# Substitutions in a nanobody against a DUF309 domain-containing protein

The target, a DUF309 domain-containing protein: MPTGPESTKKCQDSPSGQLLLGIRQFNAAQWYECHETLELLWIPATGDLRNLYQGIIQLAIALHHWRNGNFSGAVSLLDGGVGYLRKLPQTCLWIDVEGLIRQAESVKEQLASLGRLGMAELDPDCIPKIVTVSV

The starting nanobody, numbered sequentially rather than by an antibody scheme: QVQLVESGGGMVQPGGSLRLSCAASGFTFSDYFMSWVRRAPGKGPEWVSVINLGGSLTSYADSVEGRFTISRDNAKNTLYLQMNSLKPEDTALYYCARESSLFRGGEKDYWGQGTQVTVSS

Structure prediction before any mutation:
């Protein structure tokens, strides 16, 4: 199993410049770009950081699917992403993970209520944003 | 069947340069992230670098950043690694790898047979 510098980082460490770029892309609704940016970090990562990157990537892909009208893809990847994020502490690499989970669960609940035919009516104010916390 | 064939390895002195190539076949090359992985004597595999589908995004291990450059030519189904300012610690068997992708559903990783790079005076 290959290892690299990402394999030695811990949730208490600061985010890389690449992660900060991915966060900016996520928050600008550039979800496809976010997934590409973070997949570069995910590939060499292990442990908690791999779960963090995979969780964020799956949320980004879910929102990309939602915007493109793919209901089942959106719901499935919201579930998957939350599953990976729940393995983490409340904060990881300065990201408010607990807050991100709450936002993703709110989107999932609204999509379940709206259904496939109503998915475009998702409240735009509930679209998740990644919040960073200062040390 | 997926095949990845590395070439371009050899012996060089410290400070030298080499360019590795990886010829890919059996899959749509431009649909996959690609990476280089190395295995030094007595060590487990170490990730070296990764490149996205079109080559616009790259990432490197700290130990090689600034010295190595990953690139790809999707028209030729070929991945490259330009290695400059080589050090004895870069001595390893270098593998080309096709990476799984979370967007595409997490397919299996594939590796080539490797090409040997030896850096010694």
């Amino acid at each position: 199993m290959p290892t690299g510098p990402e394999s030695t980082k811990k949730c208490q460490d600061s985010p890389s410049g690449q992660l900060l770029l991915g966060i900016r892309q996520f928050n600008a609704a550039q979800w496809y770009e976010c997934h590409e940016t973070l997949e570069l970090l995910w590939i060499p990562a292990t442990g908690d950081l791999r779960n963090l990157y995979q969780g964020i990537i799956q949320l980004a892909i879910a929102l990309h699917h939602w915007r493109n009208g793919n209901f089942s893809g959106a719901v499935s990847l919201l579930d998957g992403g939350v599953g990976y994020l729940r393995k983490l502490p409340q904060t990881c690499l300065w990201i408010d993970v607990e807050g991100l989970i709450r936002q993703a669960e709110s989107v999932k609940e609204q999509l379940a209520s709206l259904g496939r035919l109503g998915m475009a009516e998702l409240d735009p104010d509930c679209i998740p944003k990644i919040v960073t916390v200062s040390v | 069947q997926v095949q990845l064939v590395e070439s371009g390895g050899g012996m060089v002195q410290p400070g030298g340069s080499l360019r590795l190539s990886c010829a890919a076949s059996g899959f749509t090359f431009s649909d996959y992230f690609m990476s280089w992985v190395r295995r030094a004597p007595g060590k487990g595999p170490e990730w070296v670098s990764v490149i996205n589908l079109g080559g616009s995004l790259t990432s490197y291990a700290d130990s090689v950043e600034g010295r190595f450059t990953i690139s790809r030519d999707n028209a030729k189904n070929t991945l490259y690694l330009q290695m400059n300012s080589l050090k004895p610690e870069d001595t390893a068997l270098y593998y080309c790898a096709r990476e799984s992708s979370l967007f595409r559903g997490g397919e299996k990783d594939y590796w080539g047979q490797g090409t040997q790079v030896t850096v010694s005076s």

All structures and binding outcomes here are computed predictions, not laboratory measurements.

## Round 1: Ser101Leu + Leu102Ser

Ser101Leu + Leu102Ser is predicted to bind more loosely than the starting design, which remains the reference, the best design so far. In the reference's CDR3 loop, Ser101 only grazes target Glu39, while Leu102 packs against target Trp42, Gln54 and Ile57 and hydrogen-bonds to Glu39 through its backbone. The variant cannot be placed reliably on the target, so lost nonpolar packing at 102 is only a plausible cause.

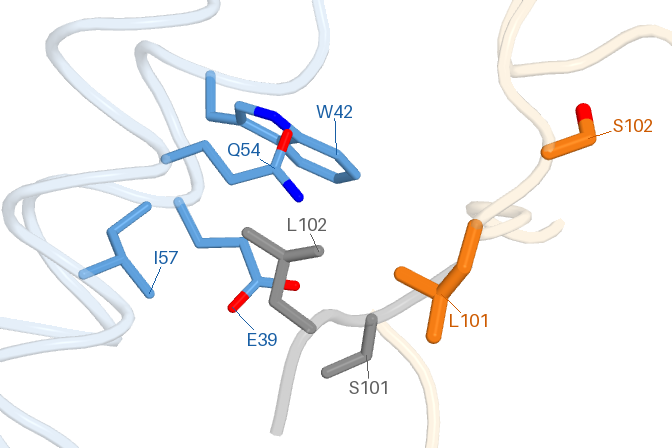
Ser101Leu + Leu102Ser overlaid on the reference pose, with old side chains gray, new ones orange, and target Glu39, Trp42, Gln54 and Ile57 blue. Throughout, dashed lines are the polar contacts of just the one model drawn; the text goes by what most predictions agree on, which may be fewer bonds.

## Round 2: Thr58Trp + Leu102Thr

If the binder acquires Thr58Trp + Leu102Thr, the complex is expected to be less stable. Thr58 in CDR2 lightly touches target Leu40, and no dependable pose shows where the tryptophan goes. Position 102 again receives a hydroxyl group, which may suit target Trp42 and Ile57 poorly, although the added bulk at 58 could also be responsible.

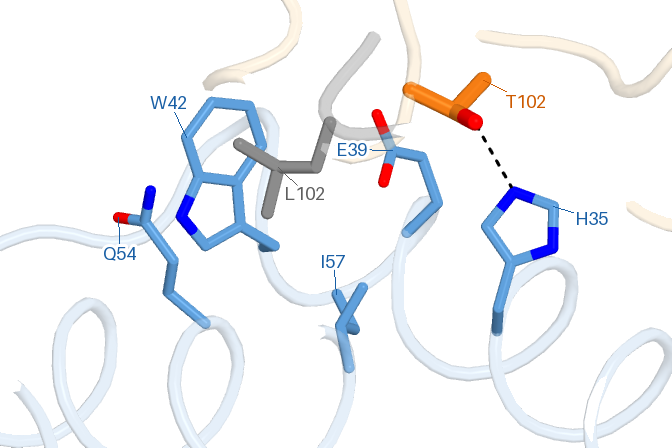
Leu102Thr beside target His35, Glu39, Trp42, Gln54 and Ile57.

## Round 3: Asn52Leu + Phe103Thr

For Asn52Leu + Phe103Thr, the computed verdict is a loss. Asn52 in CDR2 skims target Glu36 and Leu40, whereas Phe103 in CDR3 rests against target Tyr32, His35, Ile61 and His64. The variant's placement is uncertain, but threonine is probably too small to cover that largely aromatic patch.

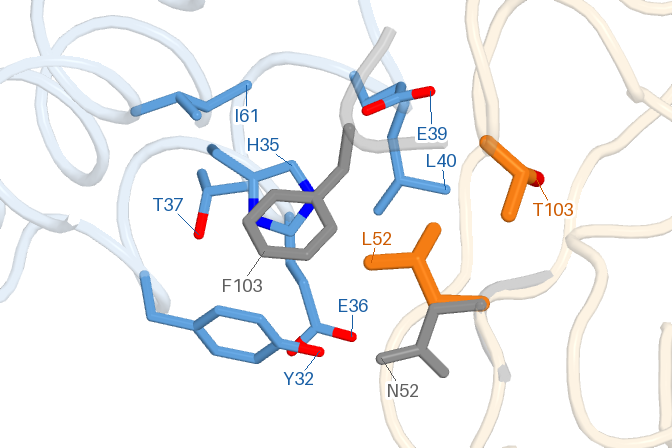
Asn52Leu + Phe103Thr overlaid on the reference pose, near target Tyr32, His35, Glu36, Leu40 and Ile61.

## Round 4: Val50Ala + Ser59Ile

The Val50Ala + Ser59Ile variant shows greatly improved predicted binding and becomes the reference. Both positions lie in CDR2. Val50 packs against target Leu40 and Ile43, which Ala50 only brushes. Conversely, Ile59 packs against Leu40 where serine hardly reached it, and binder Leu57 gains contact with target Thr37.

Moving nonpolar bulk from 50 to 59 may let the binder settle better against this helix while keeping Leu40 covered. Neither substitution can be credited alone.

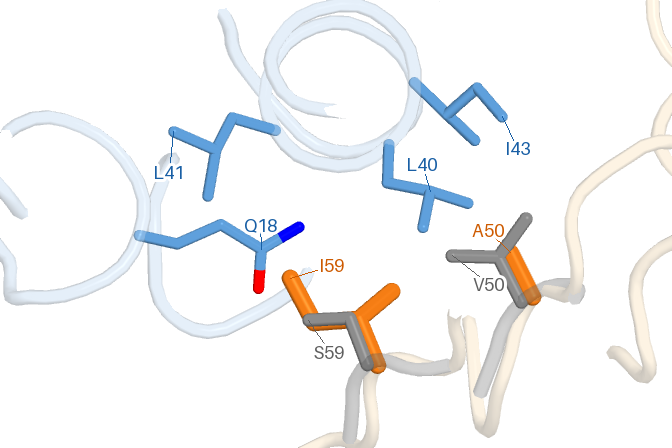
Val50Ala + Ser59Ile with target Gln18, Leu40, Leu41 and Ile43.

## Round 5: Leu57Lys + Glu99Trp

Predicted binding with Leu57Lys + Glu99Trp worsens sharply. In the reference, Leu57 lies against target Glu36, Thr37 and Leu40, and Glu99 in CDR3 against target Ile43. Lysine might seem a natural partner for Glu36, but no reliable pose supports that pairing. Losing leucine's packing or crowding Ile43 with tryptophan could explain the result.

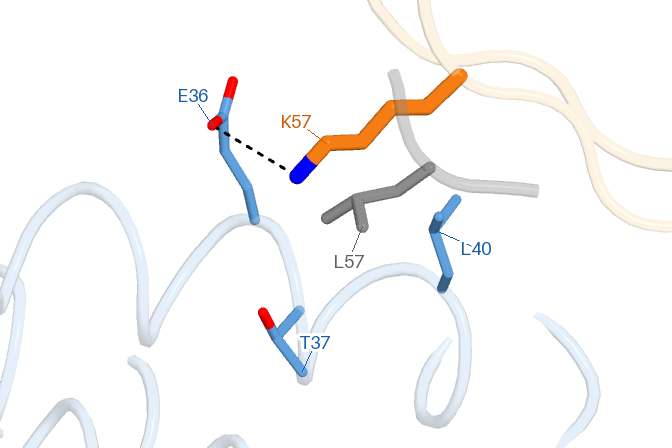
Leu57Lys beside target Glu36, Thr37 and Leu40.

## Round 6: Ala50Ile + Asn52Ile

Against the reference, Ala50Ile + Asn52Ile is computed to be far worse. Binder Ala50 and Asn52 make only glancing contact around target Leu40, so larger nonpolar residues might appear useful. The variant has no trustworthy pose, but branched bulk at 50 may undo the fit reached in round 4.

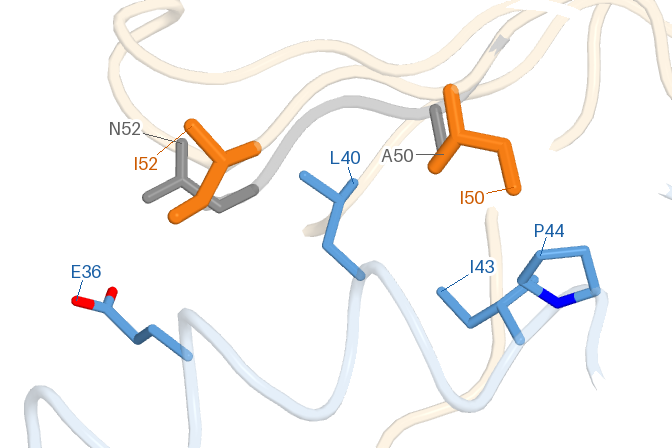
Ala50Ile + Asn52Ile with target Glu36, Leu40, Ile43 and Pro44.

## Round 7: Phe33Ile + Asn52His

Phe33Ile + Asn52His is predicted to bind much more loosely than the reference. Phe33 in CDR1 spans target Glu36, Glu39, Leu40 and Ile43, with binder Asn52 at the edge of that surface. The new contacts cannot be assigned. Every variant replacing Asn52 has lost ground, though always with another substitution present.

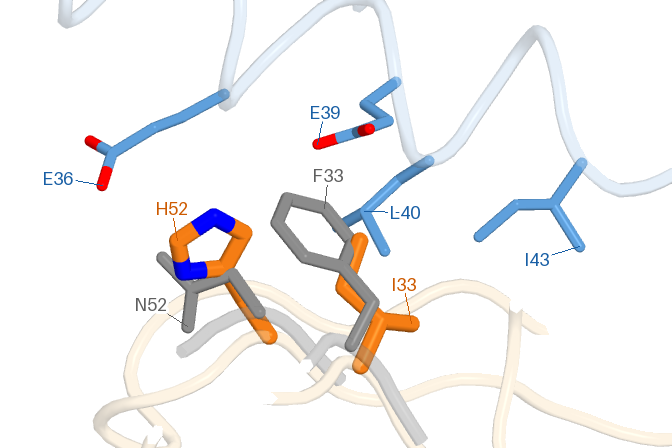
Phe33Ile + Asn52His with target Glu36, Glu39, Leu40 and Ile43.

## Round 8: Phe33Asn + Leu53Pro

With Phe33Asn + Leu53Pro, the complex is expected to be far more stable, and both substitutions enter the reference. Asn33 keeps the packing against target Leu40 and Ile43 and forms a hydrogen bond to target Glu39. In CDR2, Leu53 grazes target Tyr32 and Glu36, and Pro53 only the latter. Binder Asn52 now packs against Leu40, while binder Leu102 loses packing on Glu39.

An amide can donate a hydrogen bond to a carboxylate, as a phenyl ring cannot, and proline may stiffen the loop. Either effect could contribute.

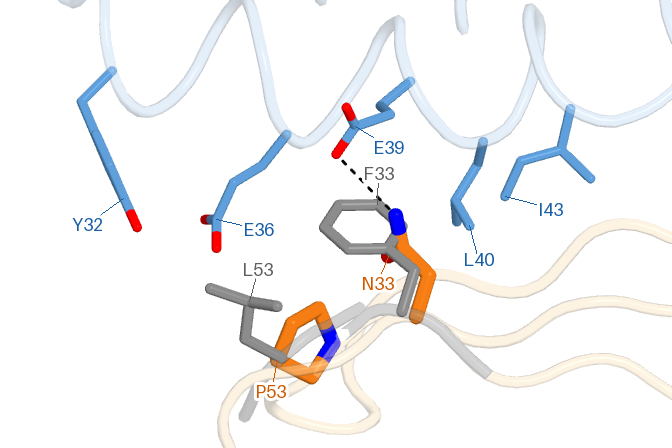
Phe33Asn + Leu53Pro with target Tyr32, Glu36, Glu39, Leu40 and Ile43.

## Round 9: Ala50Val + Ser56Asp + Phe103Leu

The computed verdict on Ala50Val + Ser56Asp + Phe103Leu is a large loss. Val50 regains packing against target Leu40 and Ile43, but binder Leu57 loses target Thr37, reversing a gain of round 4. Leu103 keeps phenylalanine's partners except target His64, and CDR2 position 56 has no lasting contact before or after. Closer packing at 50 may thus come at the expense of fit nearby.

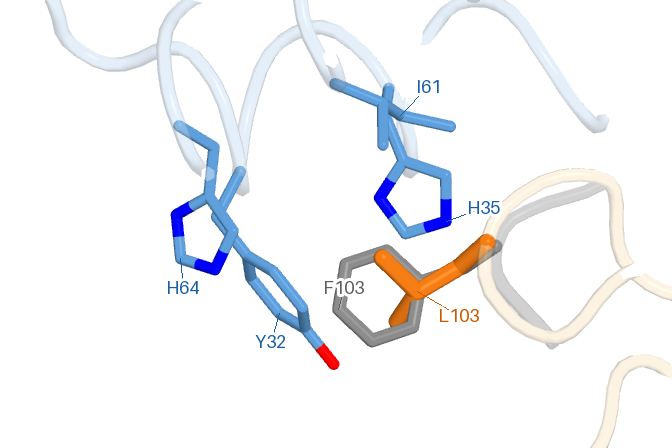
Phe103Leu beside target Tyr32, His35, Ile61 and His64.

## Round 10: Ile51Pro + Ser101Thr

The Ile51Pro + Ser101Thr variant shows greatly reduced predicted binding. Ile51 in CDR2 scarcely reaches target Leu40, and binder Ser101 only skims target Glu39, so these contacts explain little. The variant's position is unresolved. Proline, which lacks a backbone amide hydrogen, may disturb the binder's own fold.

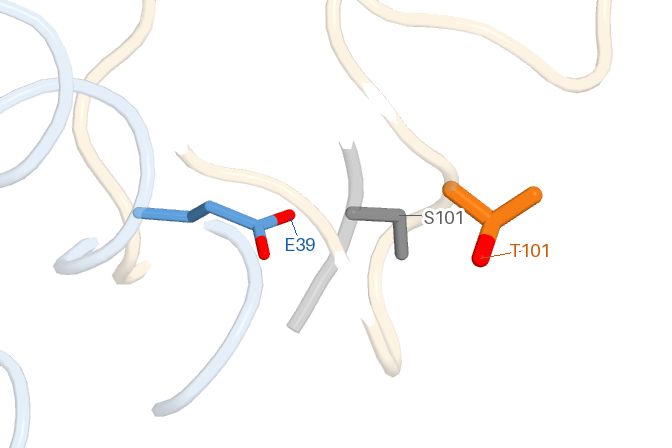
Ser101Thr overlaid on the reference pose, beside target Glu39.

## Round 11: Asn33Asp + Ser35Asp + Leu102Met

Modelled binding with Asn33Asp + Ser35Asp + Leu102Met worsens greatly, and no convincing pose emerges. Aspartate at 33 would face target Glu39 with a like charge in place of a hydrogen-bond donor. Replacing Ser35 in CDR1 adds another charge near nonpolar target Ile43. Both seem unfavorable, and they obscure any effect of methionine on the packing at 102.

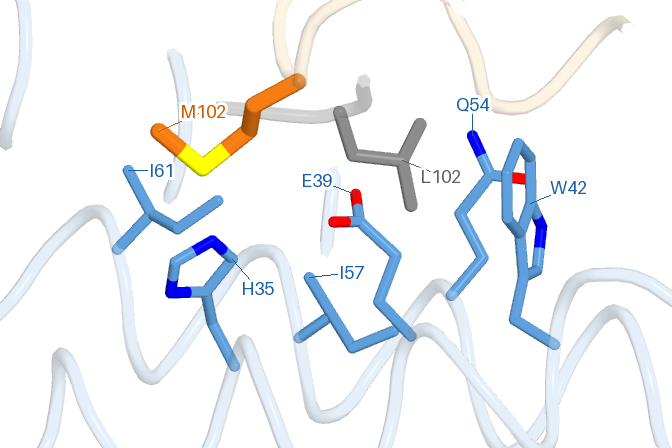
Leu102Met overlaid on the reference pose, near target Glu39, Trp42, Gln54 and Ile57.

## Round 12: Asn33Met + Ile51Leu + Pro53Glu

Relative to the reference, Asn33Met + Ile51Leu + Pro53Glu is predicted to be far worse. Met33 covers the surface phenylalanine once did but gives up the hydrogen bond to target Glu39. Glu53 sits close to target Glu36 and Glu39, where repulsion is likely, and Leu51, like isoleucine, only brushes target Leu40.

Binder Ser101 gains a hydrogen bond to Glu39, but binder Val37, Trp47 and Asn52 lose packing against target Pro2, Gly4 and Leu40, respectively.

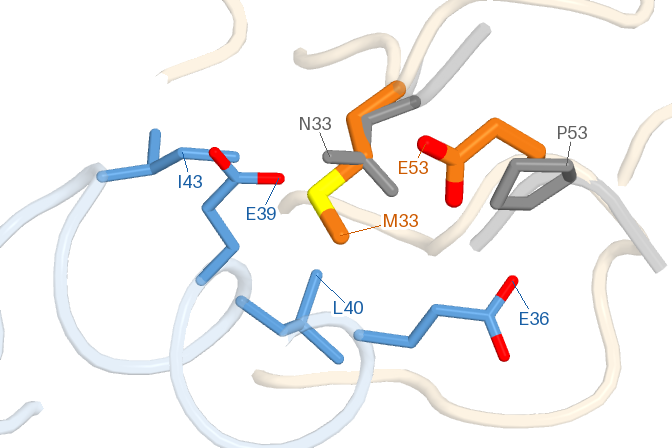
Asn33Met + Pro53Glu with target Glu36, Glu39, Leu40 and Ile43.

## Round 13: Glu99Ser + Leu102Ala + Phe103Tyr

Glu99Ser + Leu102Ala + Phe103Tyr is predicted to bind more tightly and becomes the reference. Ser99 retains contact with target Ile43. Ala102 still packs against target Trp42 and Ile57, adds packing on target Glu39, and makes backbone hydrogen bonds to target Gln54 and Gln58 as well as Glu39. Tyr103 keeps target His35 and Ile61 while exchanging Tyr32 and His64 for Ile57 and Leu77.

Elsewhere, binder Ser35 and Trp47 now pack against target Met1, and binder Asp109 hydrogen-bonds to its backbone. The smaller side chains may let CDR3 approach more closely, although the three contributions cannot be separated.

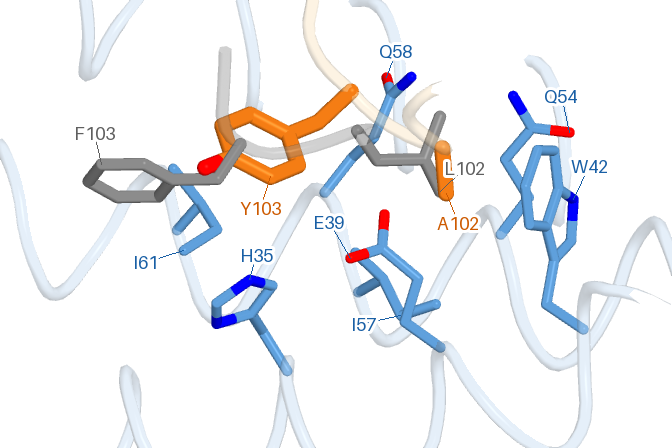
Leu102Ala + Phe103Tyr with target His35, Glu39, Trp42, Gln54, Ile57, Gln58 and Ile61.

## Round 14: Ala102Ser + Tyr103Leu

If the binder takes on Ala102Ser + Tyr103Leu, the modelled complex is less stable. Ser102 preserves the backbone hydrogen bonds and adds a side-chain bond to target Glu39. Leu103 keeps target Ile57 and Ile61 but loses His35 and Leu77. The added bond apparently does not compensate for the ring's broader packing.

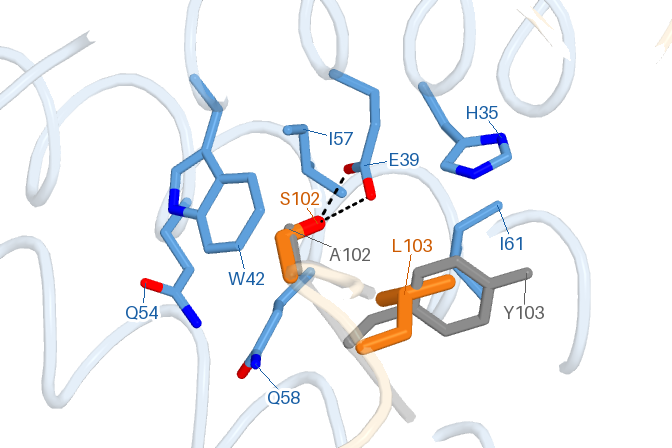
Ala102Ser + Tyr103Leu with target His35, Glu39, Trp42, Ile57 and Ile61.

## Round 15: Ser35Gln + Tyr103Asp

For Ser35Gln + Tyr103Asp, the predicted verdict is a loss. Asp103 retains only target Ile61, and its charge probably suits that nonpolar neighbor poorly. Gln35 gives up target Met1 and merely grazes target Ile43. The packing of binder Trp47 on Met1 also disappears, as does the hydrogen bond from binder Asp109.

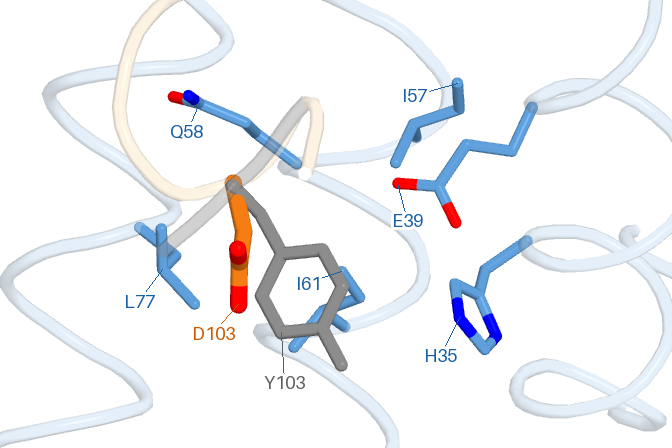
Tyr103Asp beside target His35, Ile57, Ile61 and Leu77.

## Round 16: Ser99Glu + Tyr103Leu

The Ser99Glu + Tyr103Leu variant shows reduced predicted binding. Leu103 makes a backbone hydrogen bond to target Gln58 but packs only against target Ile61. Glu99 still meets target Ile43, yet the contacts with target Met1 gained in round 13 vanish. They survive Tyr103Leu in round 14, which suggests that glutamate at 99 disturbs them.

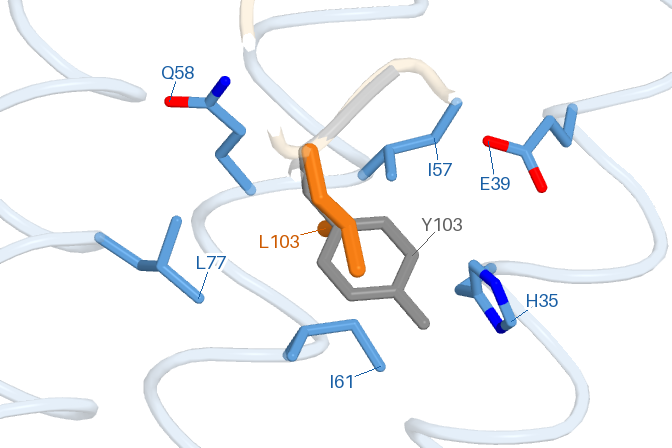
Tyr103Leu beside target His35, Ile57, Gln58, Ile61 and Leu77.

## Round 17: Ala50Phe + Ile51Trp + Asp109Leu

Computed binding with Ala50Phe + Ile51Trp + Asp109Leu falls steeply. Large rings replace two residues that only skim target Leu40, and leucine cannot reproduce the hydrogen bond between Asp109 in CDR3 and the backbone of target Met1. Without a reliable pose, crowding and loss of that bond both remain possible causes.

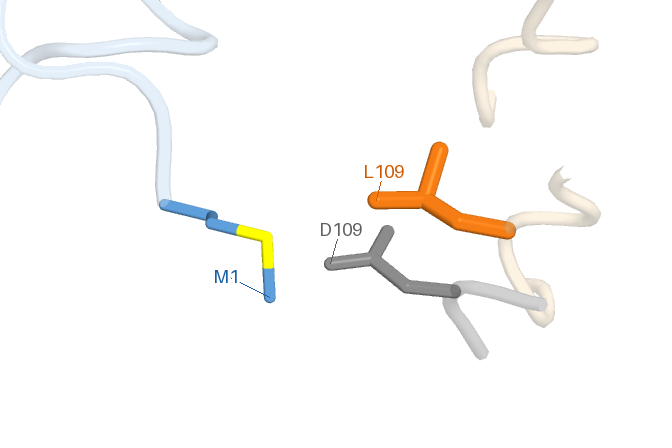
Asp109Leu beside target Met1.

## Round 18: Asn33Tyr + Ser101Leu

Compared with the reference, Asn33Tyr + Ser101Leu is predicted to be far worse. Tyr33 packs against target Glu39, Leu40 and Ile43, but hydrogen-bonds to the backbone of target Glu36 instead of to Glu39. Leu101 packs against Glu39, which serine only grazed.

Nearby contacts shift both ways: binder Leu57 replaces Asn52 on target Leu40, and binder Tyr103 gains a backbone bond to Glu39 but loses target Ile57. Enclosing the Glu39 carboxylate in bulky groups may be costly, though the contacts do not settle the cause.

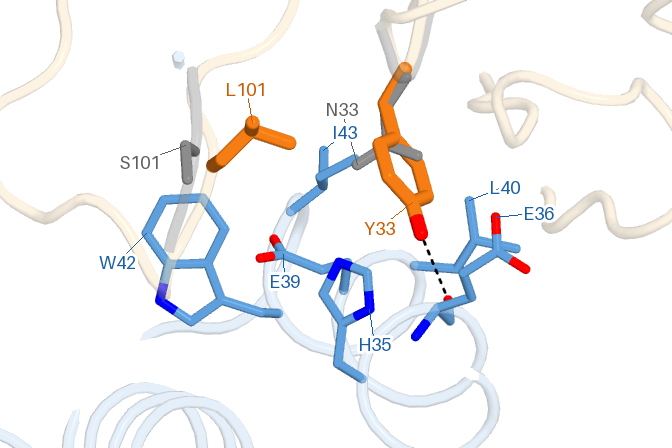
Asn33Tyr + Ser101Leu with target Glu36, Glu39, Leu40, Trp42 and Ile43.

## The resulting design

The best design is that of round 13, predicted to bind far better than the start. It carries Phe33Asn + Val50Ala + Leu53Pro + Ser59Ile + Glu99Ser + Leu102Ala + Phe103Tyr.

Its sequence: QVQLVESGGGMVQPGGSLRLSCAASGFTFSDYNMSWVRRAPGKGPEWVSAINPGGSLTIYADSVEGRFTISRDNAKNTLYLQMNSLKPEDTALYYCARSSSAYRGGEKDYWGQGTQVTVSS

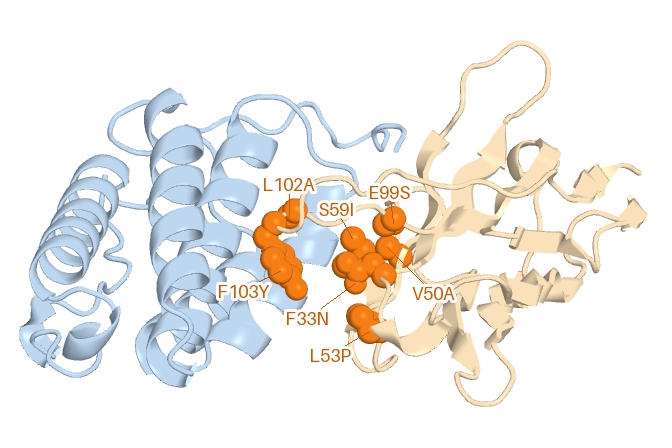
The whole complex, with the target pale blue, the binder pale orange and side chains that differ from the start as orange spheres.

## What the predictions favor

Because substitutions always come in groups here, preferences at single positions are inferences. Along the target helix bearing Glu36, Glu39, Leu40 and Ile43, the predictions favor a compact hydrogen-bond donor, asparagine, at binder position 33 and small residues at 50 and 99. Nonpolar Leu57 and Ile59, together with Asn52 and Pro53, complete this face of the binder.

In CDR3, they favor alanine at 102, whose backbone reaches target Glu39, Gln54 and Gln58, and an aromatic ring at 103, where tyrosine covers target His35, Ile57, Ile61 and Leu77. Binder Ser35 and Asp109, with framework residues Val37, Pro45, Trp47 and Trp111, hold the target's N-terminal loop.

The changes to avoid, by these predictions, are acidic residues at binder positions 33 and 53 near the target's glutamates, added bulk at 33, 50, 99 or 101, proline at 51, and loss of the ring at 103.